Engineer: The target is 40S ribosomal protein S27A from Pentapetalae: MHKYDEALQEGMCCVVNGIFVKTSSGKTIALEVKCSDTIGNVKAMIQNKEGISPDEQVVIFNKMVPEDIDTLTYFYIKNESTLTLITKSKGDANICPDL

The starting design is an 84-residue minibinder: SRASLIVETMLIVLNTGASPDAIKAFFRNNALMLKRISKSKEVKSLGDDIIKVLDAAPPGYLSKDDISRLKDIAERMDKVIKNQ

Predicted complex (target, then binder):
Amino acid sequence: MHKYDEALQEGMCCVVNGIFVKTSSGKTIALEVKCSDTIGNVKAMIQNKEGISPDEQVVIFNKMVPEDIDTLTYFYIKNESTLTLITKSKGDANICPDL
Amino acid sequence: SRASLIVETMLIVLNTGASPDAIKAFFRNNALMLKRISKSKEVKSLGDDIIKVLDAAPPGYLSKDDISRLKDIAERMDKVIKNQ
């Protein structure tokens, strides 16, 4: 890796054509994306492939939980980056009876 | 470190409103990964403790006590990893 190539990767996200999304079950989803895409766009793409509503999706990258309006570039999500997808419970389903 | 990232992500997941099945799958997969990559006997033991909590819980359920135990174990793992 030459100095120019490293600087280009660190300073710009001008060529992002693919990212991966890994679910909690271990399934990996490949998405075709652009640097200007938002996390909301990514969630819509996941909905189209997996049928999971965007409001049930939590996307995690590098210990951060980006908001739907955040661009991939803002979070330094690069080509072939892997995002973690977690599915929310509707209501109180993630907590068993509290008796 | 890779282990630190894994444990910090586990703690984040508990605050996301994740479903019981999502938490169980995520914690199991990452506890197994931590046991494989860590040289610390304490981290390996804490990974086993996570799996025990998951195995004791009924399918599709995690109690408030289960969540609290998972959090406590992950916090202890985090401290051990950061002290290495």
């Amino acid at each position: 890796m030459h100095k120019y190539d490293e600087a280009l990767q660190e300073g710009m996200c001008c060529v992002v054509n693919g990212i991966f999304v890994k679910t909690s079950s271990g399934k990996t989803i490949a998405l075709e994306v652009k640097c200007s895409d938002t996390i909301g766009n990514v969630k819509a793409m996941i909905q189209n492939k997996e049928g999971i509503s965007p409001d049930e999706q939590v996307v995690i990258f590098n210990k951060m939980v980006p908001e739907d309006i955040d661009t991939l570039t803002y979070f330094y999500i690069k080509n072939e980056s892997t995002l973690t997808l977690i599915t929310k419970s509707k209501g109180d389903a993630n907590i068993c009876p509290d008796l | 470190s890779r282990a630190s990232l894994i444990v910090e992500t586990m703690l984040i997941v508990l605050n996301t409103g994740a479903s019981p099945d999502a938490i169980k799958a995520f914690f199991r997969n990452n506890a197994l990964m931590l046991k494989r990559i860590s040289k610390s006997k304490e981290v390996k033991s804490l990974g086993d403790d996570i799996i025990k909590v998951l195995d004791a819980a009924p399918p599709g359920y995690l109690s408030k006590d289960d969540i609290s135990r998972l959090k406590d174990i992950a916090e202890r793992m985090d401290k051990v990893i950061k002290n290495q």

Which site are we looking at?

Analyst: The target's strands contribute Lys22, Gly26, Val58, Ile60, Thr84, Ile86 and Thr87, and its loops add Ser24, Ser25, Asn62 through Val65, Lys88 and Ser89. Nothing here is measured: every structure and binding effect is a model's prediction. The starting design, which has no reliable docked position, is our first reference, meaning the best design so far.

Engineer: The first trial combines binder substitutions p.Val13Ala in helix 1, p.Ala18Thr in a loop and p.Phe26Leu in helix 2. Is that an upgrade?

Analyst: No, it's a predicted downgrade. Two hydrophobic side chains shrink, but neither design docks convincingly, so contacts can't explain the result.

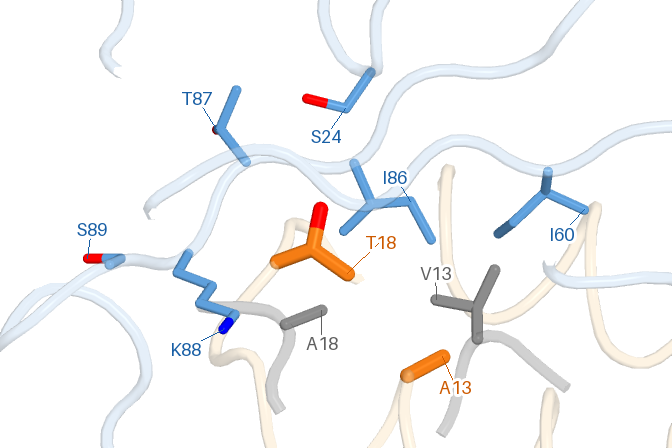
Binder p.Ala18Thr and p.Val13Ala near target Ile60, Ile86 and Thr87, with old side chains gray, new ones orange and target residues blue. Here and below, any dashes link polar atoms that lie close in one sampled model; the description keeps to bonds found in a majority of the models.

Engineer: Does p.Phe26Ala with the loop substitution p.Tyr61Lys outperform the reference?

Analyst: No, it's predicted to underperform. Two aromatic rings go, and again there is no dependable pose to interpret.

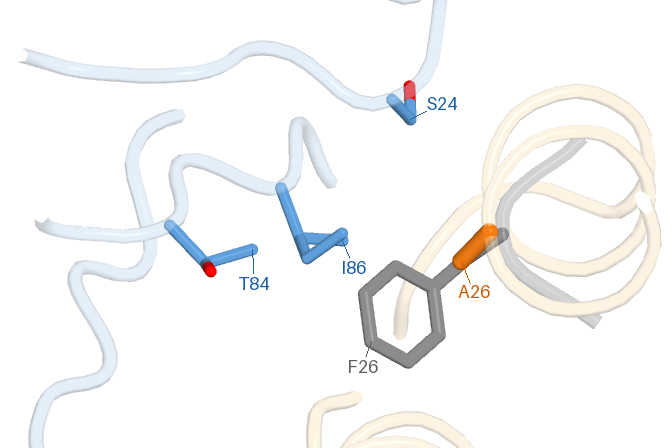
Binder p.Phe26Ala with target Ser24, Thr84 and Ile86.

Engineer: Is p.Thr16Val, in the loop after helix 1, predicted to bind more strongly?

Analyst: Yes, far more strongly, and it becomes the reference. A confident pose appears, with binder Val16 against target Val58. Valine resembles threonine in shape but has a methyl in place of the hydroxyl, which probably makes it easier to bury against a nonpolar neighbour.

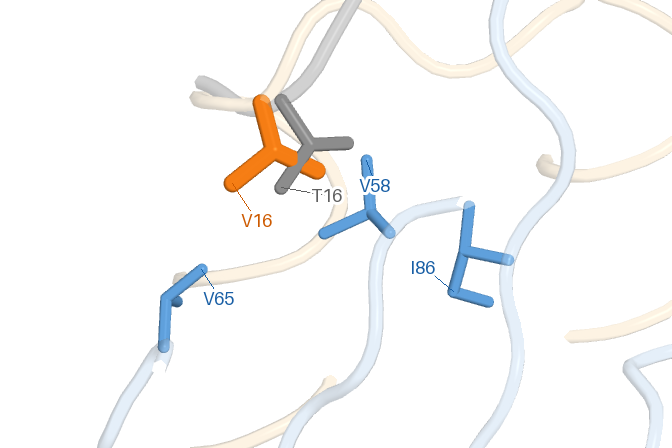
Binder p.Thr16Val with target Val58, Val65 and Ile86.

Engineer: Is p.Ile12Met in helix 1, together with p.Phe26His, an upgrade?

Analyst: No, it's a large predicted downgrade. In the reference, binder Ile12 rests on target Ile60 and Lys63, and binder Phe26 on target Ser24, Thr84 and Ile86. The variant no longer docks reliably. Methionine is more flexible and histidine more polar, so either could disturb that packing.

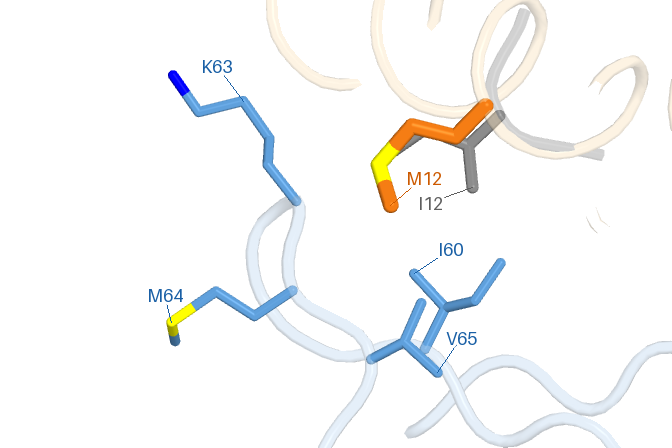
Binder p.Ile12Met with target Ile60, Lys63, Met64 and Val65.

Engineer: Does p.Phe26Gln with p.Tyr61Thr outperform the reference?

Analyst: No, the model has it underperforming. Binder Gln26 keeps only target Ile86 of the ring's partners, and position 61 loses its faint touch on target Asn94. Binder Thr9 also leaves target Ile60, and binder Asn29 loses its hydrogen bond to the target's Ser24 backbone. Losing the ring is a plausible cause, though it isn't isolated.

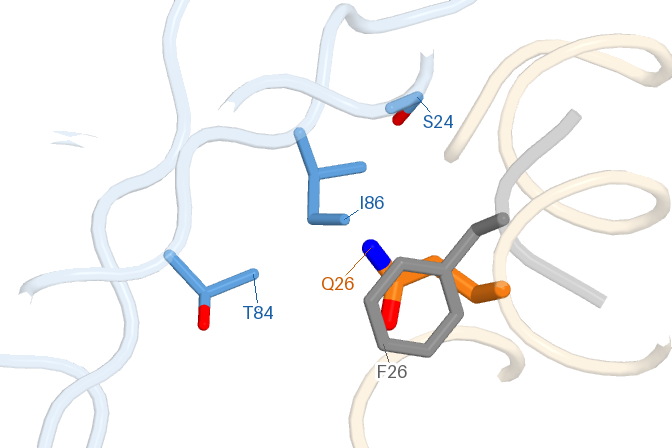
Binder p.Phe26Gln with target Ser24, Thr84 and Ile86.

Engineer: Is the combination of p.Gly17Pro in the loop, p.Phe26Arg and p.Tyr61Trp expected to bind more strongly?

Analyst: No, it's expected to bind far more weakly, and its pose becomes uncertain. Binder Gly17 has a backbone hydrogen bond with target Ser89, which proline, rigid and without an amide hydrogen, might disrupt. Arginine also brings charge to where the ring lies on target Ile86. The shares of blame are unknown.

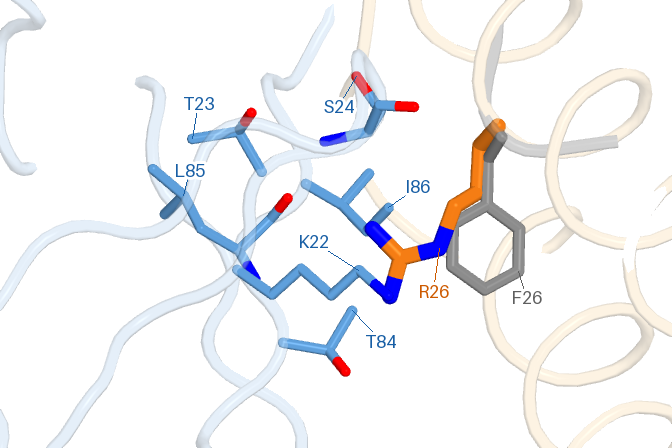
Binder p.Phe26Arg, overlaid on the earlier design's pose, with target Lys22, Ser24, Thr84 and Ile86.

Engineer: Is the loop substitution p.Ser63Asn an upgrade?

Analyst: No, it's a sideways move in the predictions. Neither small polar side chain makes lasting contact with the target, and the reference stands.

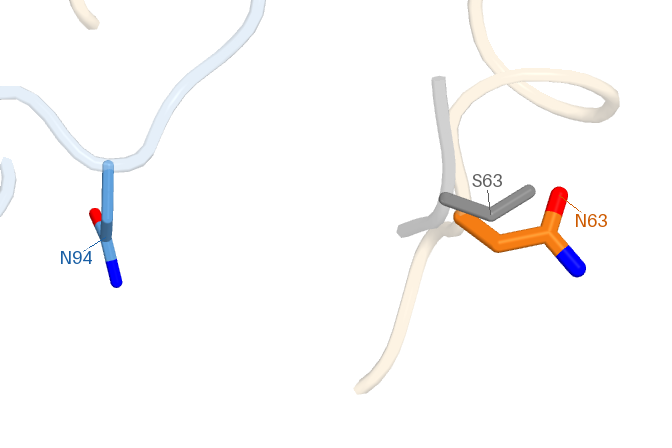
Binder p.Ser63Asn with target Asn94.

Engineer: Does p.Ile12Leu outperform the reference?

Analyst: No, they're predicted to perform alike. Binder Leu12 keeps target Ile60 and Lys63 and also reaches Val65. Either branched hydrophobic residue seems to serve, and the extra contact brings no clear gain, so Ile12 stays.

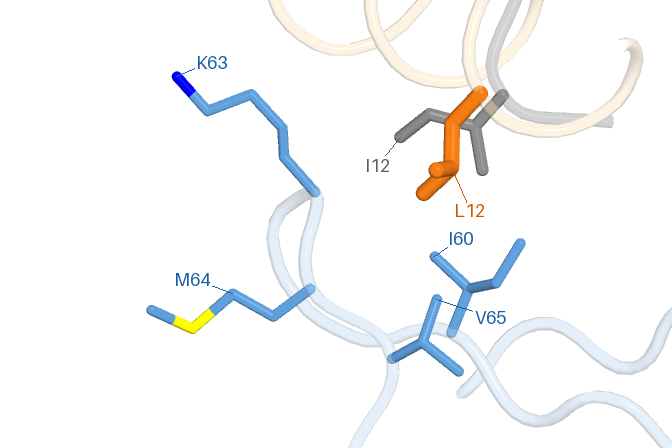
Binder p.Ile12Leu with target Ile60, Lys63, Met64 and Val65.

Engineer: Do p.Val13Tyr, the loop substitution p.Ser19Asn and p.Lys64Asn in helix 4 together strengthen predicted binding?

Analyst: No, it appears comparable, though the pose differs. Binder Val13 lies on target Ile86, and the larger tyrosine adds Ile60 and Leu99. Binder position 19 loses its hydrogen bonds to target Thr87 and its packing on Ser89, while binder position 64 leaves target Cys96. Gains and losses may cancel, and the reference stays.

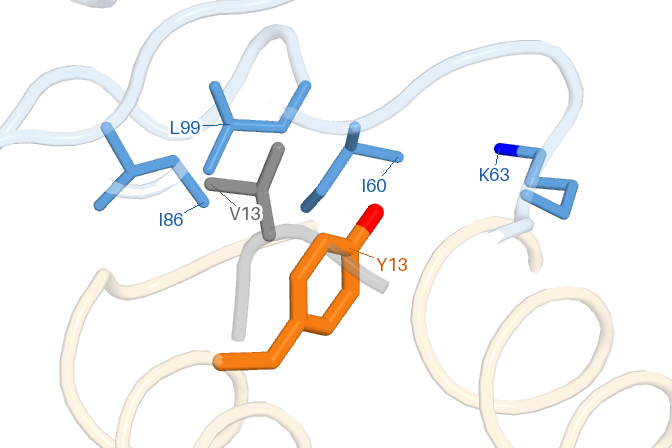
Binder p.Val13Tyr with target Ile60, Lys63, Ile86 and Leu99.

Engineer: Is p.Ser4Asp in helix 1, paired with p.Ser19Thr, an upgrade?

Analyst: Yes, it's a predicted upgrade, and both enter the reference. Binder Ser4 has no lasting contact, whereas the negative Asp4 forms a salt bridge with target Lys63. Binder Thr19 keeps the backbone-to-backbone bond with target Thr87 and, with its extra methyl, packs against Thr87 and Lys88 instead of Ser89. Serine's other bond to Thr87 goes, as does binder Gly17's bond with target Ser89. Either substitution could supply the gain.

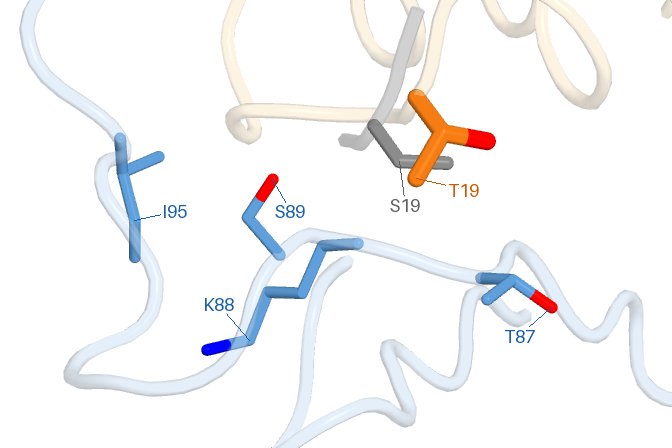
Binder p.Ser19Thr with target Thr87, Lys88 and Ser89.

Engineer: Does p.Asp72Ser in helix 4 outperform the reference?

Analyst: No, their modelled binding is alike. The position stays clear of the target with or without its charge, and Asp72 is kept.

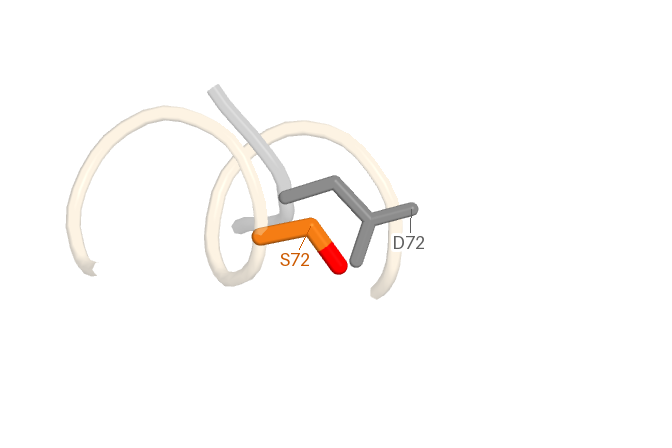
Binder p.Asp72Ser, with no target residue near enough to draw.

Engineer: Is p.Glu8Gly in helix 1, with p.Lys24Ile and p.Met33Lys in helix 2, predicted to bind more strongly?

Analyst: Yes, it appears to, and all three carry forward. The contacts don't explain why. Binder Glu8 packs and forms a salt bridge with target Lys63, which glycine only grazes. Binder position 24 has no steady contact either way. Binder Lys33 puts positive charge near target Lys22, where methionine makes no lasting contact, and binder Ala22 loosens its packing on target Thr87.

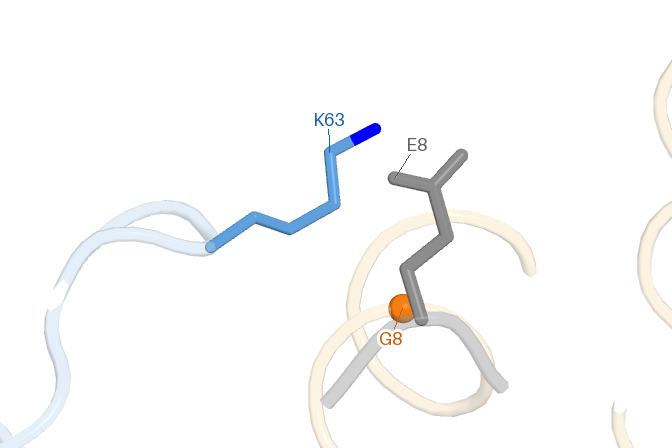
Binder p.Glu8Gly with target Lys63.

Engineer: Is p.Ala22Gly in helix 2 an upgrade?

Analyst: No, it's a computed downgrade. Binder Ala22 brushes target Ser24, Ile86 and Thr87, while glycine brushes only Ser24. The methyl may fill a small gap, and alanine also generally supports a helix better than glycine.

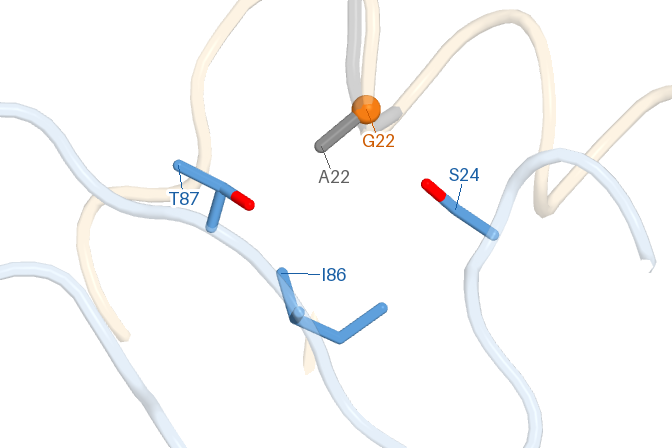
Binder p.Ala22Gly with target Ser24, Ile86 and Thr87.

Engineer: Does p.Ala18Ser, with p.Ala22Glu and p.Asn29Asp in helix 2, outperform the reference?

Analyst: No, it's predicted to underperform badly, with no trustworthy pose. Both binder alanines lightly touch target Ile86 and Thr87, and binder Asn29 hydrogen-bonds to the backbone of target Ser24 and Ser25. Glutamate may be too large and charged for its spot, and aspartate lacks asparagine's hydrogen-bond donor. No single substitution can be blamed.

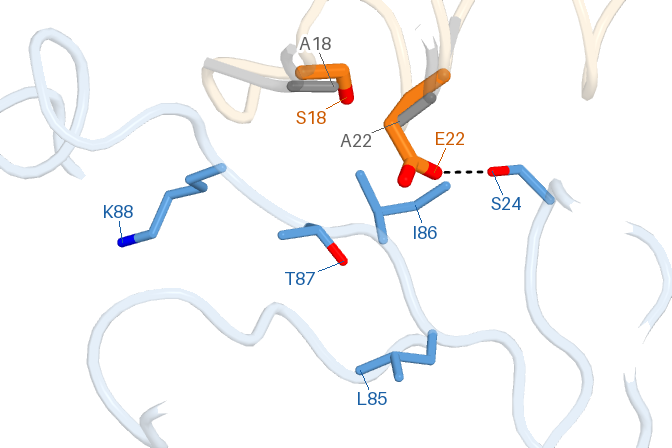
Binder p.Ala22Glu and p.Ala18Ser with target Ser24, Ile86, Thr87 and Lys88.

Engineer: Is p.Lys64Asp expected to bind more strongly?

Analyst: No, it appears comparable. By now binder Lys64 has no persistent target contact, and aspartate makes none, which is probably why reversing the charge matters little. Lysine stays.

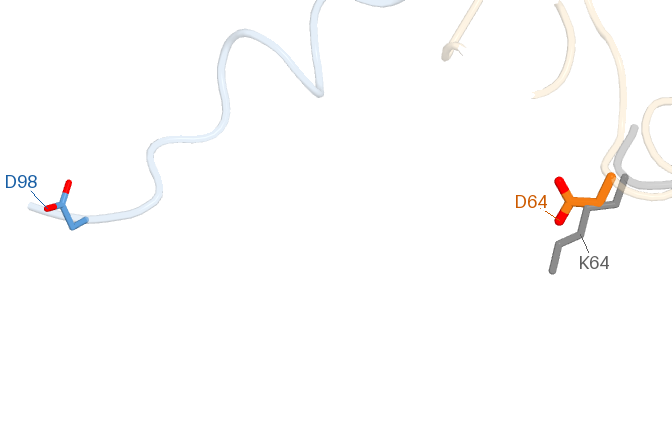
Binder p.Lys64Asp with target Asp98.

Engineer: Is p.Thr9Gln in helix 1 an upgrade?

Analyst: No, the model calls it a sideways move. Binder Gln9 keeps threonine's packing on target Ile60 and adds hydrogen bonds to target Thr84 and the Asn62 backbone. Binder Ala22 also settles onto target Thr87. The new bonds may only replace bonds to water, and Thr9 remains.

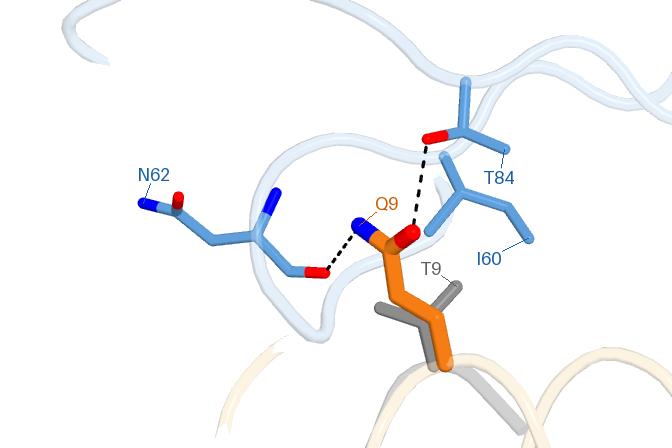
Binder p.Thr9Gln with target Ile60, Asn62 and Thr84.

Engineer: Does p.Asp4Phe, with p.Leu14Ile in helix 1 and p.Asn29Arg, outperform the reference?

Analyst: No, its predicted binding is far weaker, and it has no reliable placement. Phenylalanine can't reproduce binder Asp4's salt bridge with target Lys63, and arginine may be too long to match binder Asn29's bonds to the target's Ser24 and Ser25. Binder Leu14 has no steady target contact, though an effect on the fold is possible. The three effects can't be separated.

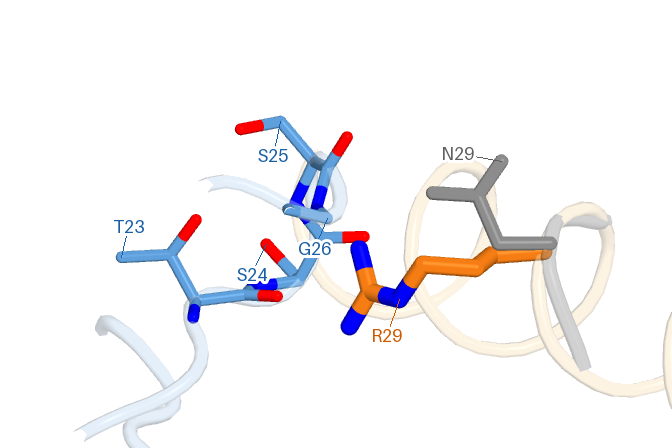
Binder p.Asn29Arg, overlaid on the earlier design's pose, with target Thr23, Ser24, Ser25 and Gly26.

Engineer: Which design is best overall?

Analyst: The one carrying p.Ser4Asp, p.Glu8Gly, p.Thr16Val, p.Ser19Thr, p.Lys24Ile and p.Met33Lys. It has a confident interface and is predicted to bind far better than the start. Its sequence is: SRADLIVGTMLIVLNVGATPDAIIAFFRNNALKLKRISKSKEVKSLGDDIIKVLDAAPPGYLSKDDISRLKDIAERMDKVIKNQ

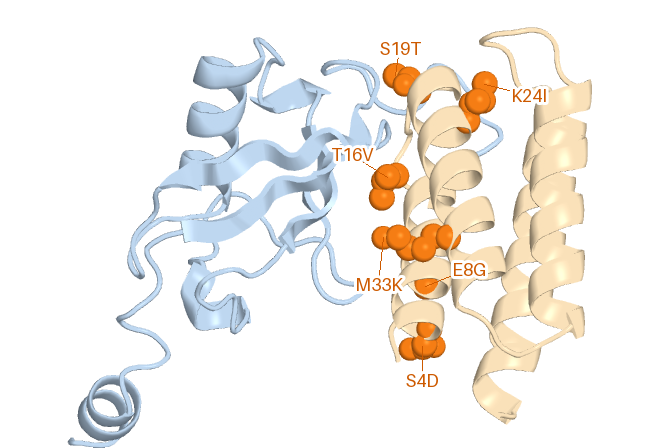
The whole final complex, with the target pale blue, the binder pale orange and side chains that differ from the start as orange spheres.

Engineer: What does this target want from a binder?

Analyst: The predictions favor nonpolar cover for target Val58, Ile60 and Ile86. Binder Val16 is the clearest case, since that substitution alone gives a large gain. Binder position 12 takes isoleucine or leucine, position 9 threonine or glutamine, and Val13 and Phe26 cover target Ile86. Every variant lacking Phe26 fares worse, though always with other substitutions present. Binder Leu5 and Ala25 add packing on target Asn62 and Ser24, respectively.

Around that patch, the favored design pairs binder Asp4 with target Lys63, binder Thr19 with the backbone of target Thr87, and binder Asn29 with the backbone of target Ser24 and Ser25. Binder Lys33 and Lys82 sit near like charges, target Lys22 and Lys63, and neither is shown to help by itself.

The predictions argue against glycine at binder position 22 and, less directly, against polar or charged replacements for Phe26 and charges at positions 22 and 29. Substitutions at binder positions 63, 64 and 72 change little, and extra contacts alone don't ensure better predicted binding.